# Mutations in a helical minibinder against an ester cyclase

A proline in a loop of the target, an ester cyclase, is the most distinctive residue of the site considered here: the rings of a binder phenylalanine, tyrosine and tryptophan all gather around it. Further prolines and several leucines make the rest of the site largely nonpolar. All structures and binding outcomes described here are computational estimates, and none has been measured.

Target sequence: MSTETSRRLVARFYDEVLNGRHLEVIDEIAAPDYLENDPLPGQGDGREGLHDRVSALVSALEPHFTVEDVIAEGDRIVVRWRHRGTHVGTFLGVPATGKAFDIAGIDIYRVAGDRLAEHWHVVDQLAMLAQLGLLPAPEGAAP

Starting minibinder, 87 residues: NYREDRRRGLRIFKRLYREFGEIEEDKQKAGVIVILFWELFMRNPRAFLEFMEALERYAERKGFEFTAEGIMELLLREVVRIFYRYY

Folding the sequences together gives this model.
Amino acid sequence: MSTETSRRLVARFYDEVLNGRHLEVIDEIAAPDYLENDPLPGQGDGREGLHDRVSALVSALEPHFTVEDVIAEGDRIVVRWRHRGTHVGTFLGVPATGKAFDIAGIDIYRVAGDRLAEHWHVVDQLAMLAQLGLLPAPEGAAP
Amino acid sequence: NYREDRRRGLRIFKRLYREFGEIEEDKQKAGVIVILFWELFMRNPRAFLEFMEALERYAERKGFEFTAEGIMELLLREVVRIFYRYY
Repeated sequence: MSTETSRRLVARFYDEVLNGRHLEVIDEIAAPDYLENDPLPGQGDGREGLHDRVSALVSALEPHFTVEDVIAEGDRIVVRWRHRGTHVGTFLGVPATGKAFDIAGIDIYRVAGDRLAEHWHVVDQLAMLAQLGLLPAPEGAAP
Repeated sequence: NYREDRRRGLRIFKRLYREFGEIEEDKQKAGVIVILFWELFMRNPRAFLEFMEALERYAERKGFEFTAEGIMELLLREVVRIFYRYY
């Protein structure tokens, strides 16, 4: 597996799919049996589930991903990013707040057959909820 | 074991996910609760199961059904109860 191929797959996903809204590119860069280890609630299996997940993100959050690091070794790719957006639609049952957010995260992929085949992530979801005004403030923390 | 905890937790979560999706009042709070439940489940299915059991016992003690609507009403009652300790 060439690290150049891995880096190209990742660049296409963030630049073309997520930032460019070209969801059809998913069919070119993701395996049909794409395995998601960190699904959204109710996310379906495989590449179709990935399509639905990306569609939900795009329509509800108007995302822009800035890739800060890409580390490729063997069949693994690690991407560290910032995700900026505005909560303009219903996301995971939460009606739009109209508020902007800027959160950090890490995606990990396994590559097989020159395609993204498996995914894990860590995303600062609590920071996003806080920035959207959806969490009670912890101010007045108990002594 | 982990696989059994994950299977049991997912069954509970899927039911609550459906019920919370039908909440018409306070949709933002319902959505946030769903997201927090999912985050706990994904991070630690055993902890999620223990939390669900504790929440169910607490709801029963307070006279609420263990449903999305019951959970939402329980939250309001607890805030009011704590409020009166300081009012």

That proline is the target's Pro41, and the binder's rings belong to Phe13 and Tyr17 of helix 1 and Trp38 of helix 2. Helix 2 supplies the other starting contacts, from Lys27 against target Pro95 to Glu39 against target Gln125. Each design is made from, and compared with, the incumbent, meaning the best sequence so far.

## Methionine in place of Val32

Methionine in place of the binder's Val32 is predicted to be harmful. The valine, on helix 2, rests against target Leu134, whereas the mutant cannot be placed reliably on the target. Both side chains are nonpolar, so methionine's extra length and flexibility are the likelier problem.

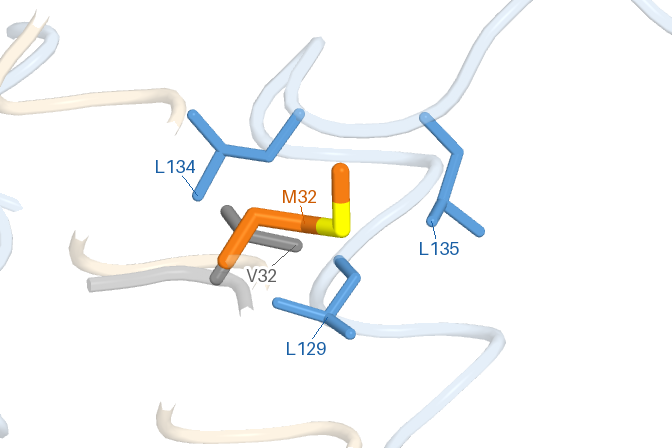
Methionine (orange) in place of Val32 (gray), with target Leu129, Leu134 and Leu135 in blue. In every panel, a dashed line is a polar contact in that particular model; the discussion ignores those that don't recur across predictions.

## Arginine in place of Tyr84

On helix 5, arginine in place of Tyr84 is predicted to be neutral. Neither side chain holds a persistent contact with the target. The binder's Val32 gains a contact with target Leu129, but this brings no clear advantage, and the mutation is not kept.

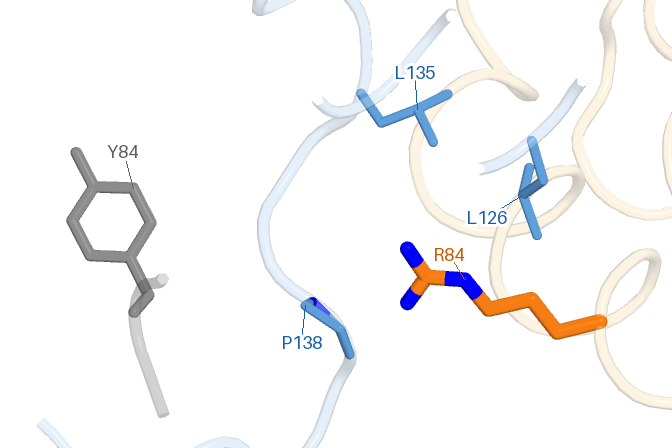
Arginine in place of Tyr84, superimposed beside target Leu126, Leu135 and Pro138.

## Methionine in place of Trp38

The design with methionine in place of Trp38 is inferior by the score. The tryptophan lies across target Pro39, Leu40 and Pro41 and hydrogen-bonds to the backbone of Pro39. Methionine offers neither a broad ring nor a side-chain hydrogen-bond donor, which may be why no dependable complex emerges.

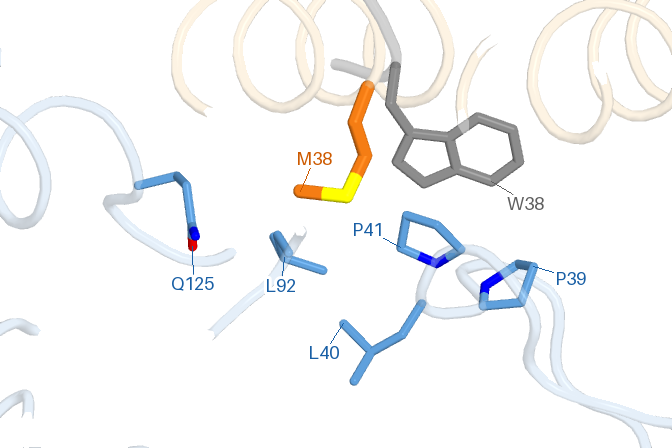
Methionine in place of Trp38, with target Pro39, Leu40 and Pro41.

## Tyrosine in place of Phe13

Tyrosine in place of Phe13 is predicted to be deleterious. The phenylalanine meets target Pro41, and with tyrosine the binder's position becomes uncertain. The only addition is a hydroxyl, which perhaps lacks room or a hydrogen-bonding partner.

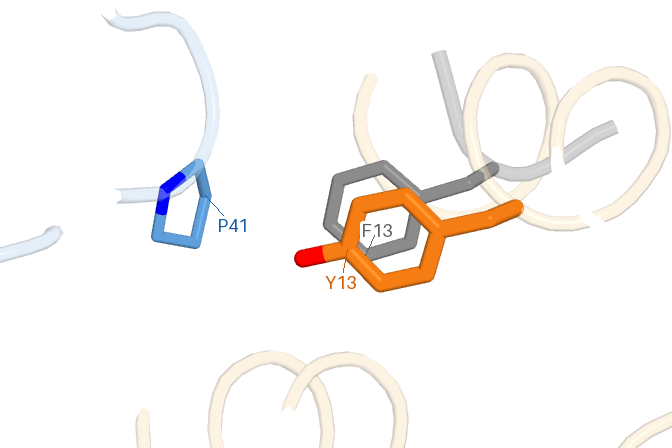
Tyrosine in place of Phe13, beside target Pro41.

## Phenylalanine in place of Lys27

Early in helix 2, phenylalanine in place of Lys27 is predicted to be harmful. Although charged at its tip, lysine has a flexible hydrocarbon stem suited to its contact with target Pro95. A rigid ring may be unable to follow the same path, and the mutant has no well-defined docking.

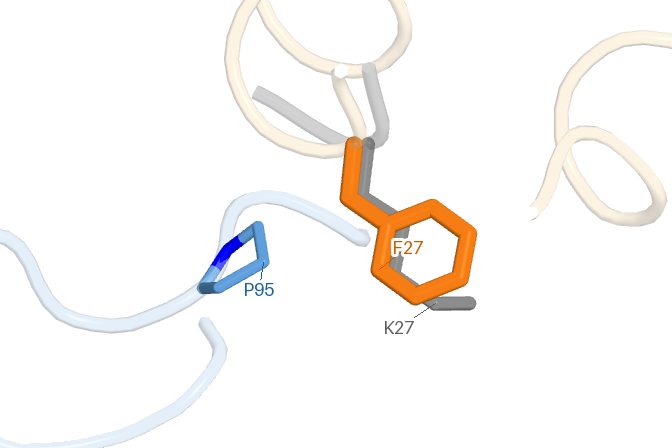
Phenylalanine in place of Lys27, beside target Pro95.

## Proline in place of Phe66

Proline in place of Phe66 is predicted to be harmless. This binder loop position makes no lasting target contact with either residue, and it apparently tolerates proline's restricted backbone. With nothing gained, the starting sequence remains the incumbent.

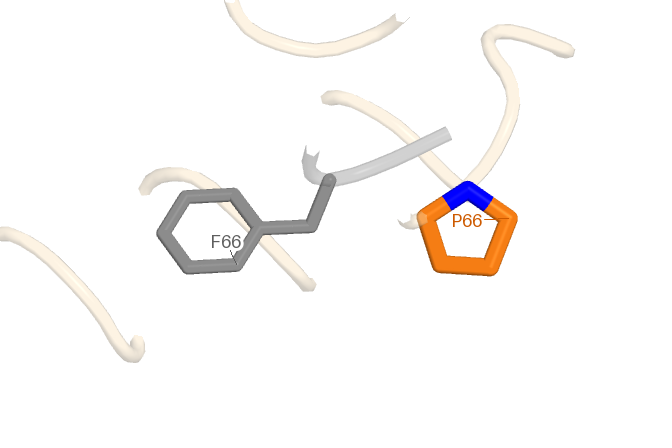
Proline in place of Phe66, with no target residue near enough to draw.

## Valine in place of Ile35

By the score, valine in place of Ile35 is inferior. From the middle of helix 2, the isoleucine bridges Leu92 in a target loop and Leu129 in a target helix. Valine is only one carbon smaller, yet it yields no convincing complex, suggesting that the bridge needs isoleucine's full reach.

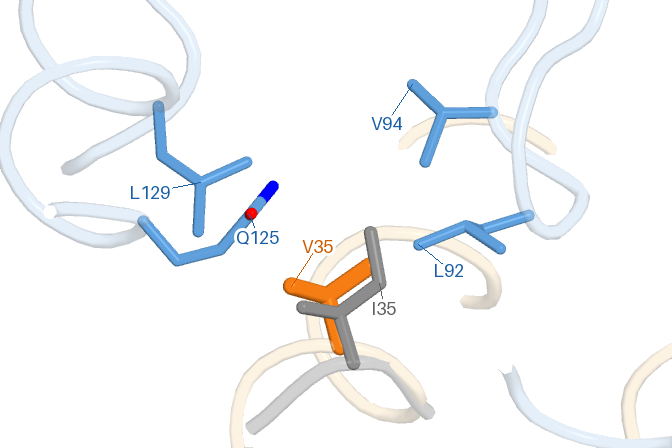
Valine in place of Ile35, among target Leu92, Val94, Gln125 and Leu129.

## Glutamate in place of Ile35

Glutamate in place of Ile35 is predicted to be deleterious. The nonpolar contact with target Leu92 and Leu129 gives way to an unresolved arrangement. A carboxylate between leucines would shed water without gaining a polar partner, a plausible reason for the loss.

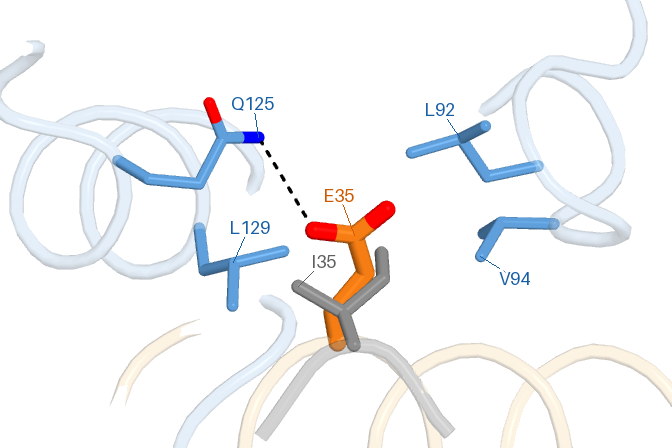
Glutamate in place of Ile35, with target Leu92 and Leu129.

## Alanine in place of Ile35

With alanine in place of Ile35, the design is inferior by the score. Alanine favors helices, but its methyl group probably leaves a gap where isoleucine meets the target's leucines, and the model no longer places the binder with confidence.

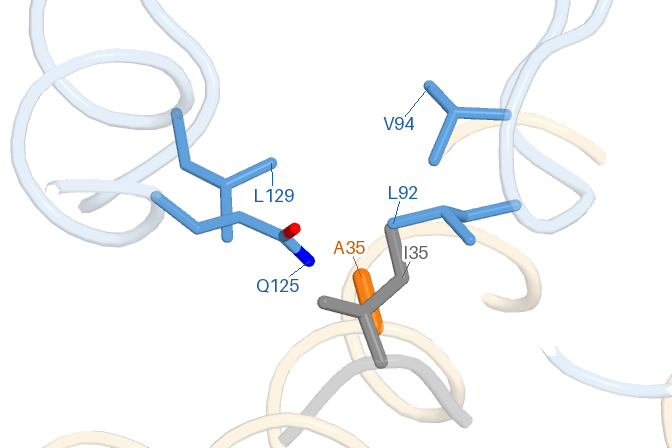
Alanine in place of Ile35, near target Leu92, Val94 and Leu129.

## Tyrosine in place of Leu36

Tyrosine in place of Leu36, also on helix 2, is predicted to be harmful. The original side chain sits against target Leu135, while the mutant lacks a trustworthy bound structure. A long, flat ring with a polar tip may fit poorly where aliphatic side chains meet.

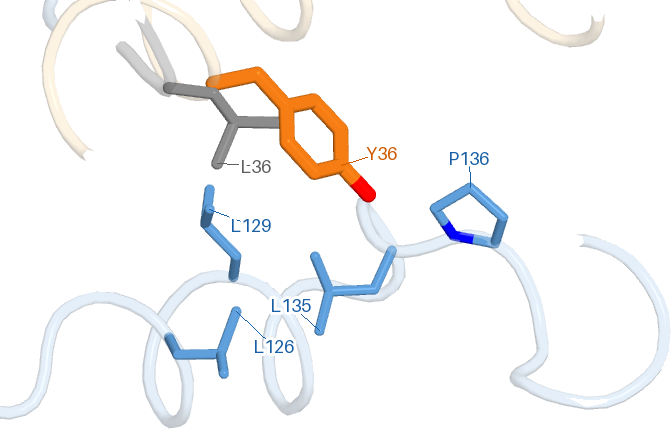
Tyrosine in place of Leu36, with target Leu126, Leu129, Leu135 and Pro136.

## Phenylalanine in place of Gly31

Putting phenylalanine in place of Gly31 is predicted to be deleterious. The glycine only grazes target Leu92 and Val94, and with the ring added, the docking becomes doubtful. The absence of a side chain may be what lets helix 2 approach this target loop.

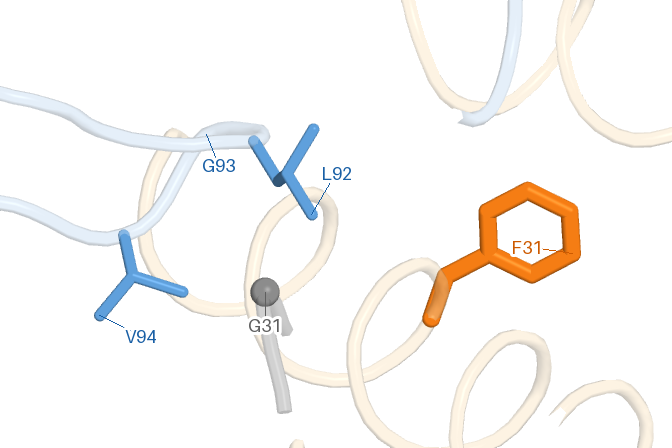
Phenylalanine in place of Gly31, superimposed beside target Leu92, Gly93 and Val94.

## Leucine in place of Ile12

In helix 1, leucine in place of Ile12 is predicted to be neutral. Neither isomer engages the target consistently, and the exchange preserves size and nonpolar character. The incumbent keeps its isoleucine.

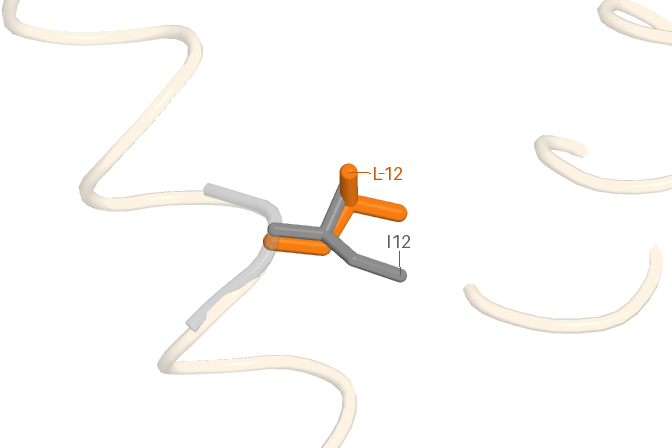
Leucine in place of Ile12, with no target residue within drawing range.

## Aspartate in place of Ile35

Aspartate in place of Ile35 is predicted to be harmful. No reliable interface replaces the one in which isoleucine joins target Leu92 and Leu129. Being both short and charged, aspartate probably combines the drawbacks of valine and glutamate.

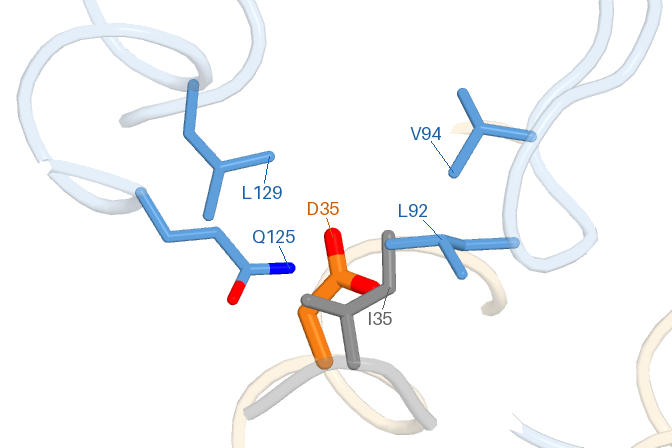
Aspartate in place of Ile35, with target Leu92, Gln125 and Leu129.

## Lysine in place of Ile35

The design carrying lysine in place of Ile35 is inferior by the score. Lysine is long enough to reach the target leucines that isoleucine touches, yet the binding mode is left uncertain. This nonpolar patch appears to suit a positive charge no more than it does a negative one.

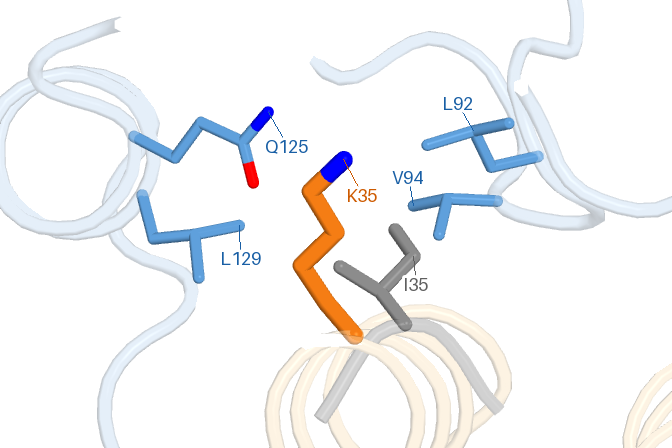
Lysine in place of Ile35, among target Leu92, Val94 and Leu129.

## Glutamine in place of Leu36

Glutamine in place of Leu36 is predicted to be deleterious. An amide replaces the hydrocarbon that meets target Leu135, and the complex cannot be modelled with assurance. Because the residues are similar in size, polarity or the loss of leucine's shape is a likelier cause than crowding.

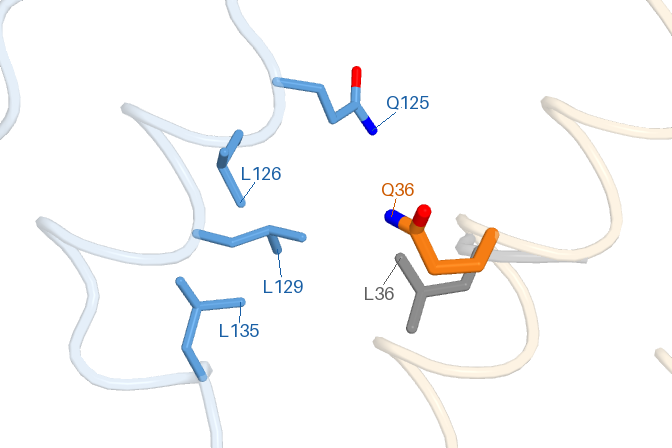
Glutamine in place of Leu36, with target Gln125, Leu126, Leu129 and Leu135.

## Histidine in place of Leu36

Histidine in place of Leu36 is inferior by the score. Where leucine contacts target Leu135, the polar ring gives no settled arrangement. Taken with tyrosine and glutamine, this suggests that the position prefers an aliphatic side chain.

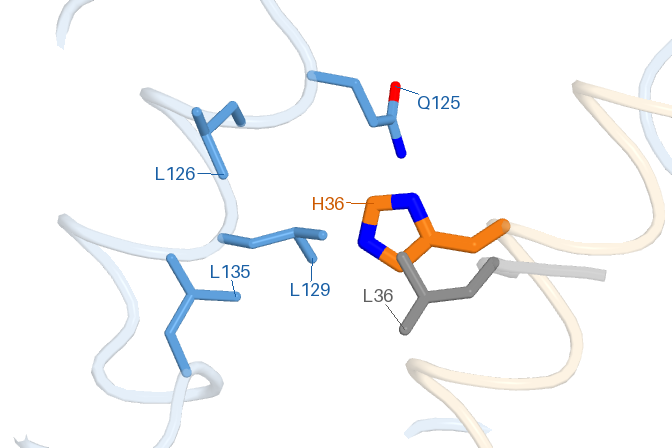
Histidine in place of Leu36, near target Leu126, Leu129 and Leu135.

## Tyrosine in place of Leu76

Tyrosine in place of Leu76 is predicted to be beneficial, and this design becomes the incumbent. Neither residue at this helix 5 position makes a consistent target contact in this comparison, so the contacts do not explain the gain. The ring might alter how the helix sits within the binder.

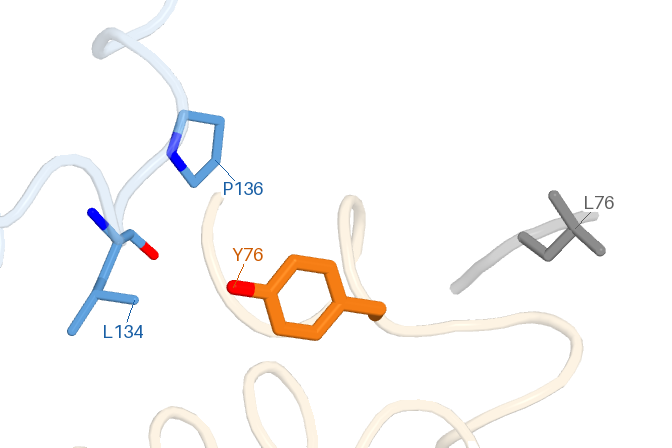
Tyrosine in place of Leu76, superimposed beside target Leu134 and Pro136.

## Arginine in place of Tyr84, with Tyr76 present

In the new incumbent, arginine in place of Tyr84 is predicted to be harmful. Tyr84 has no persistent target contact here, and the arginine only brushes target Pro136 and Pro138, while binder Glu39 loses its contact with target Gln125. The same mutation is neutral in the starting sequence, so its effect appears to depend on the residue at binder position 76. Tyr84 stays.

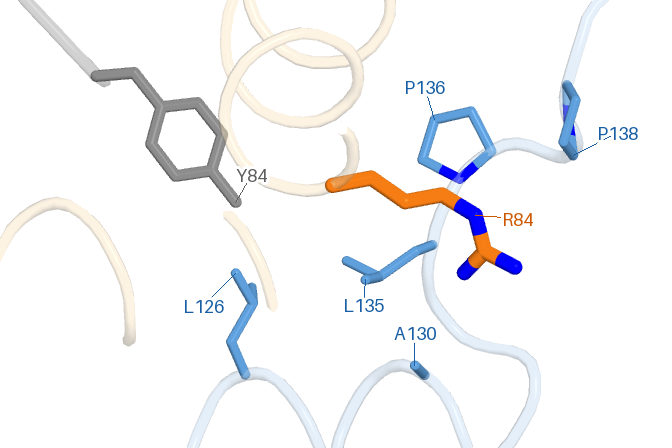
Arginine in place of Tyr84, superimposed near target Leu126, Pro136 and Pro138.

## Valine in place of Phe64

Valine in place of Phe64 is far superior by the score and is retained alongside Tyr76. Neither residue at this binder loop position engages the target steadily, and the new contacts arise elsewhere: binder Leu36 meets target Leu126, while binder Tyr76 and Arg77 settle against target Pro136. The effect is presumably indirect, with the smaller loop residue perhaps allowing helices 2 and 5 to sit more closely on the target.

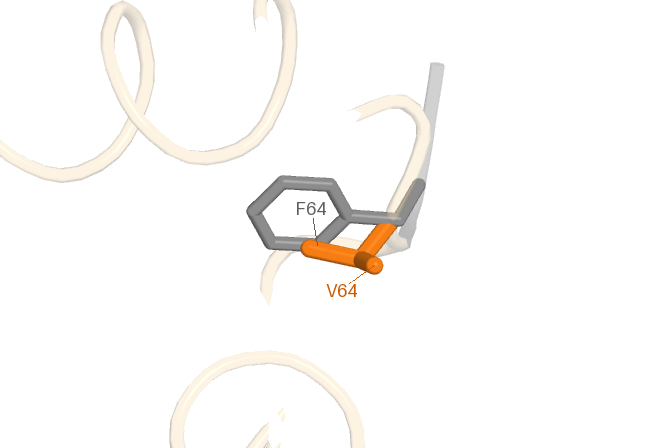
Valine in place of Phe64, with no target residue close enough to show.

## The design with Val64 and Tyr76

The best design overall carries valine in place of Phe64 and tyrosine in place of Leu76. It is far superior to the start by the score, and its interface is predicted with confidence.

Final sequence: NYREDRRRGLRIFKRLYREFGEIEEDKQKAGVIVILFWELFMRNPRAFLEFMEALERYAERKGVEFTAEGIMELLYREVVRIFYRYY

Most starting contacts persist, although binder Leu36 now lies against target Leu126 instead of Leu135, and binder Met42 reaches target Pro39. The larger difference is that helix 5 joins the interface. Its Tyr76 hydrogen-bonds to the backbone of target Leu134 and, with Arg77 and Val80, surrounds target Pro136; Arg77 also touches target Ala141. Farther along the binder, Phe83, Tyr84 and the loop residue Tyr87 cluster on target Leu126.

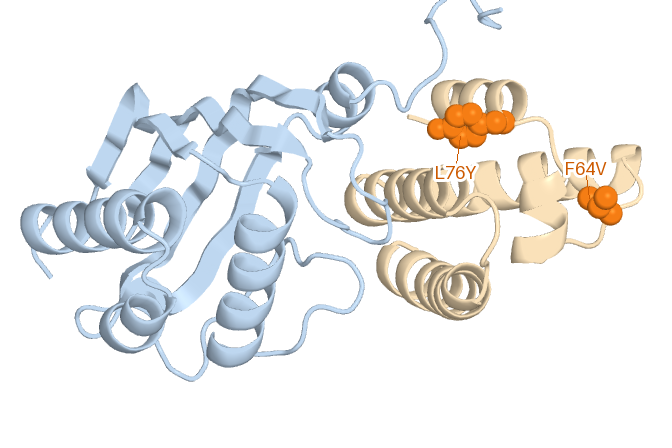
The whole final complex, with the target pale blue, the binder pale orange, and binder Val64 and Tyr76 as orange spheres.

## What this target wants from a binder

The predictions favor a closely fitted, mostly nonpolar face built around helix 2. At the target loop from Pro39 to Pro41, they favor binder Trp38, with its broad ring and hydrogen bond to the target backbone, supported by phenylalanine rather than tyrosine at position 13. Against the target's leucines, they favor the branched aliphatic side chains of binder Val32, Ile35 and Leu36, with a small Gly31 and a flexible Lys27 nearby. The changes to avoid are charged or shorter residues at binder position 35, side chains with polar groups at 36, and added bulk at 27, 31 or 32.

Beyond this core, where every mutation tried is predicted to be harmful, the predictions favor a helix 5 that brings aromatic and other nonpolar surface to target Leu126 and Pro136. That means tyrosine at binder position 76, tyrosine rather than arginine at 84, and, away from the interface, valine at 64, whose predicted benefit is established only with Tyr76 present.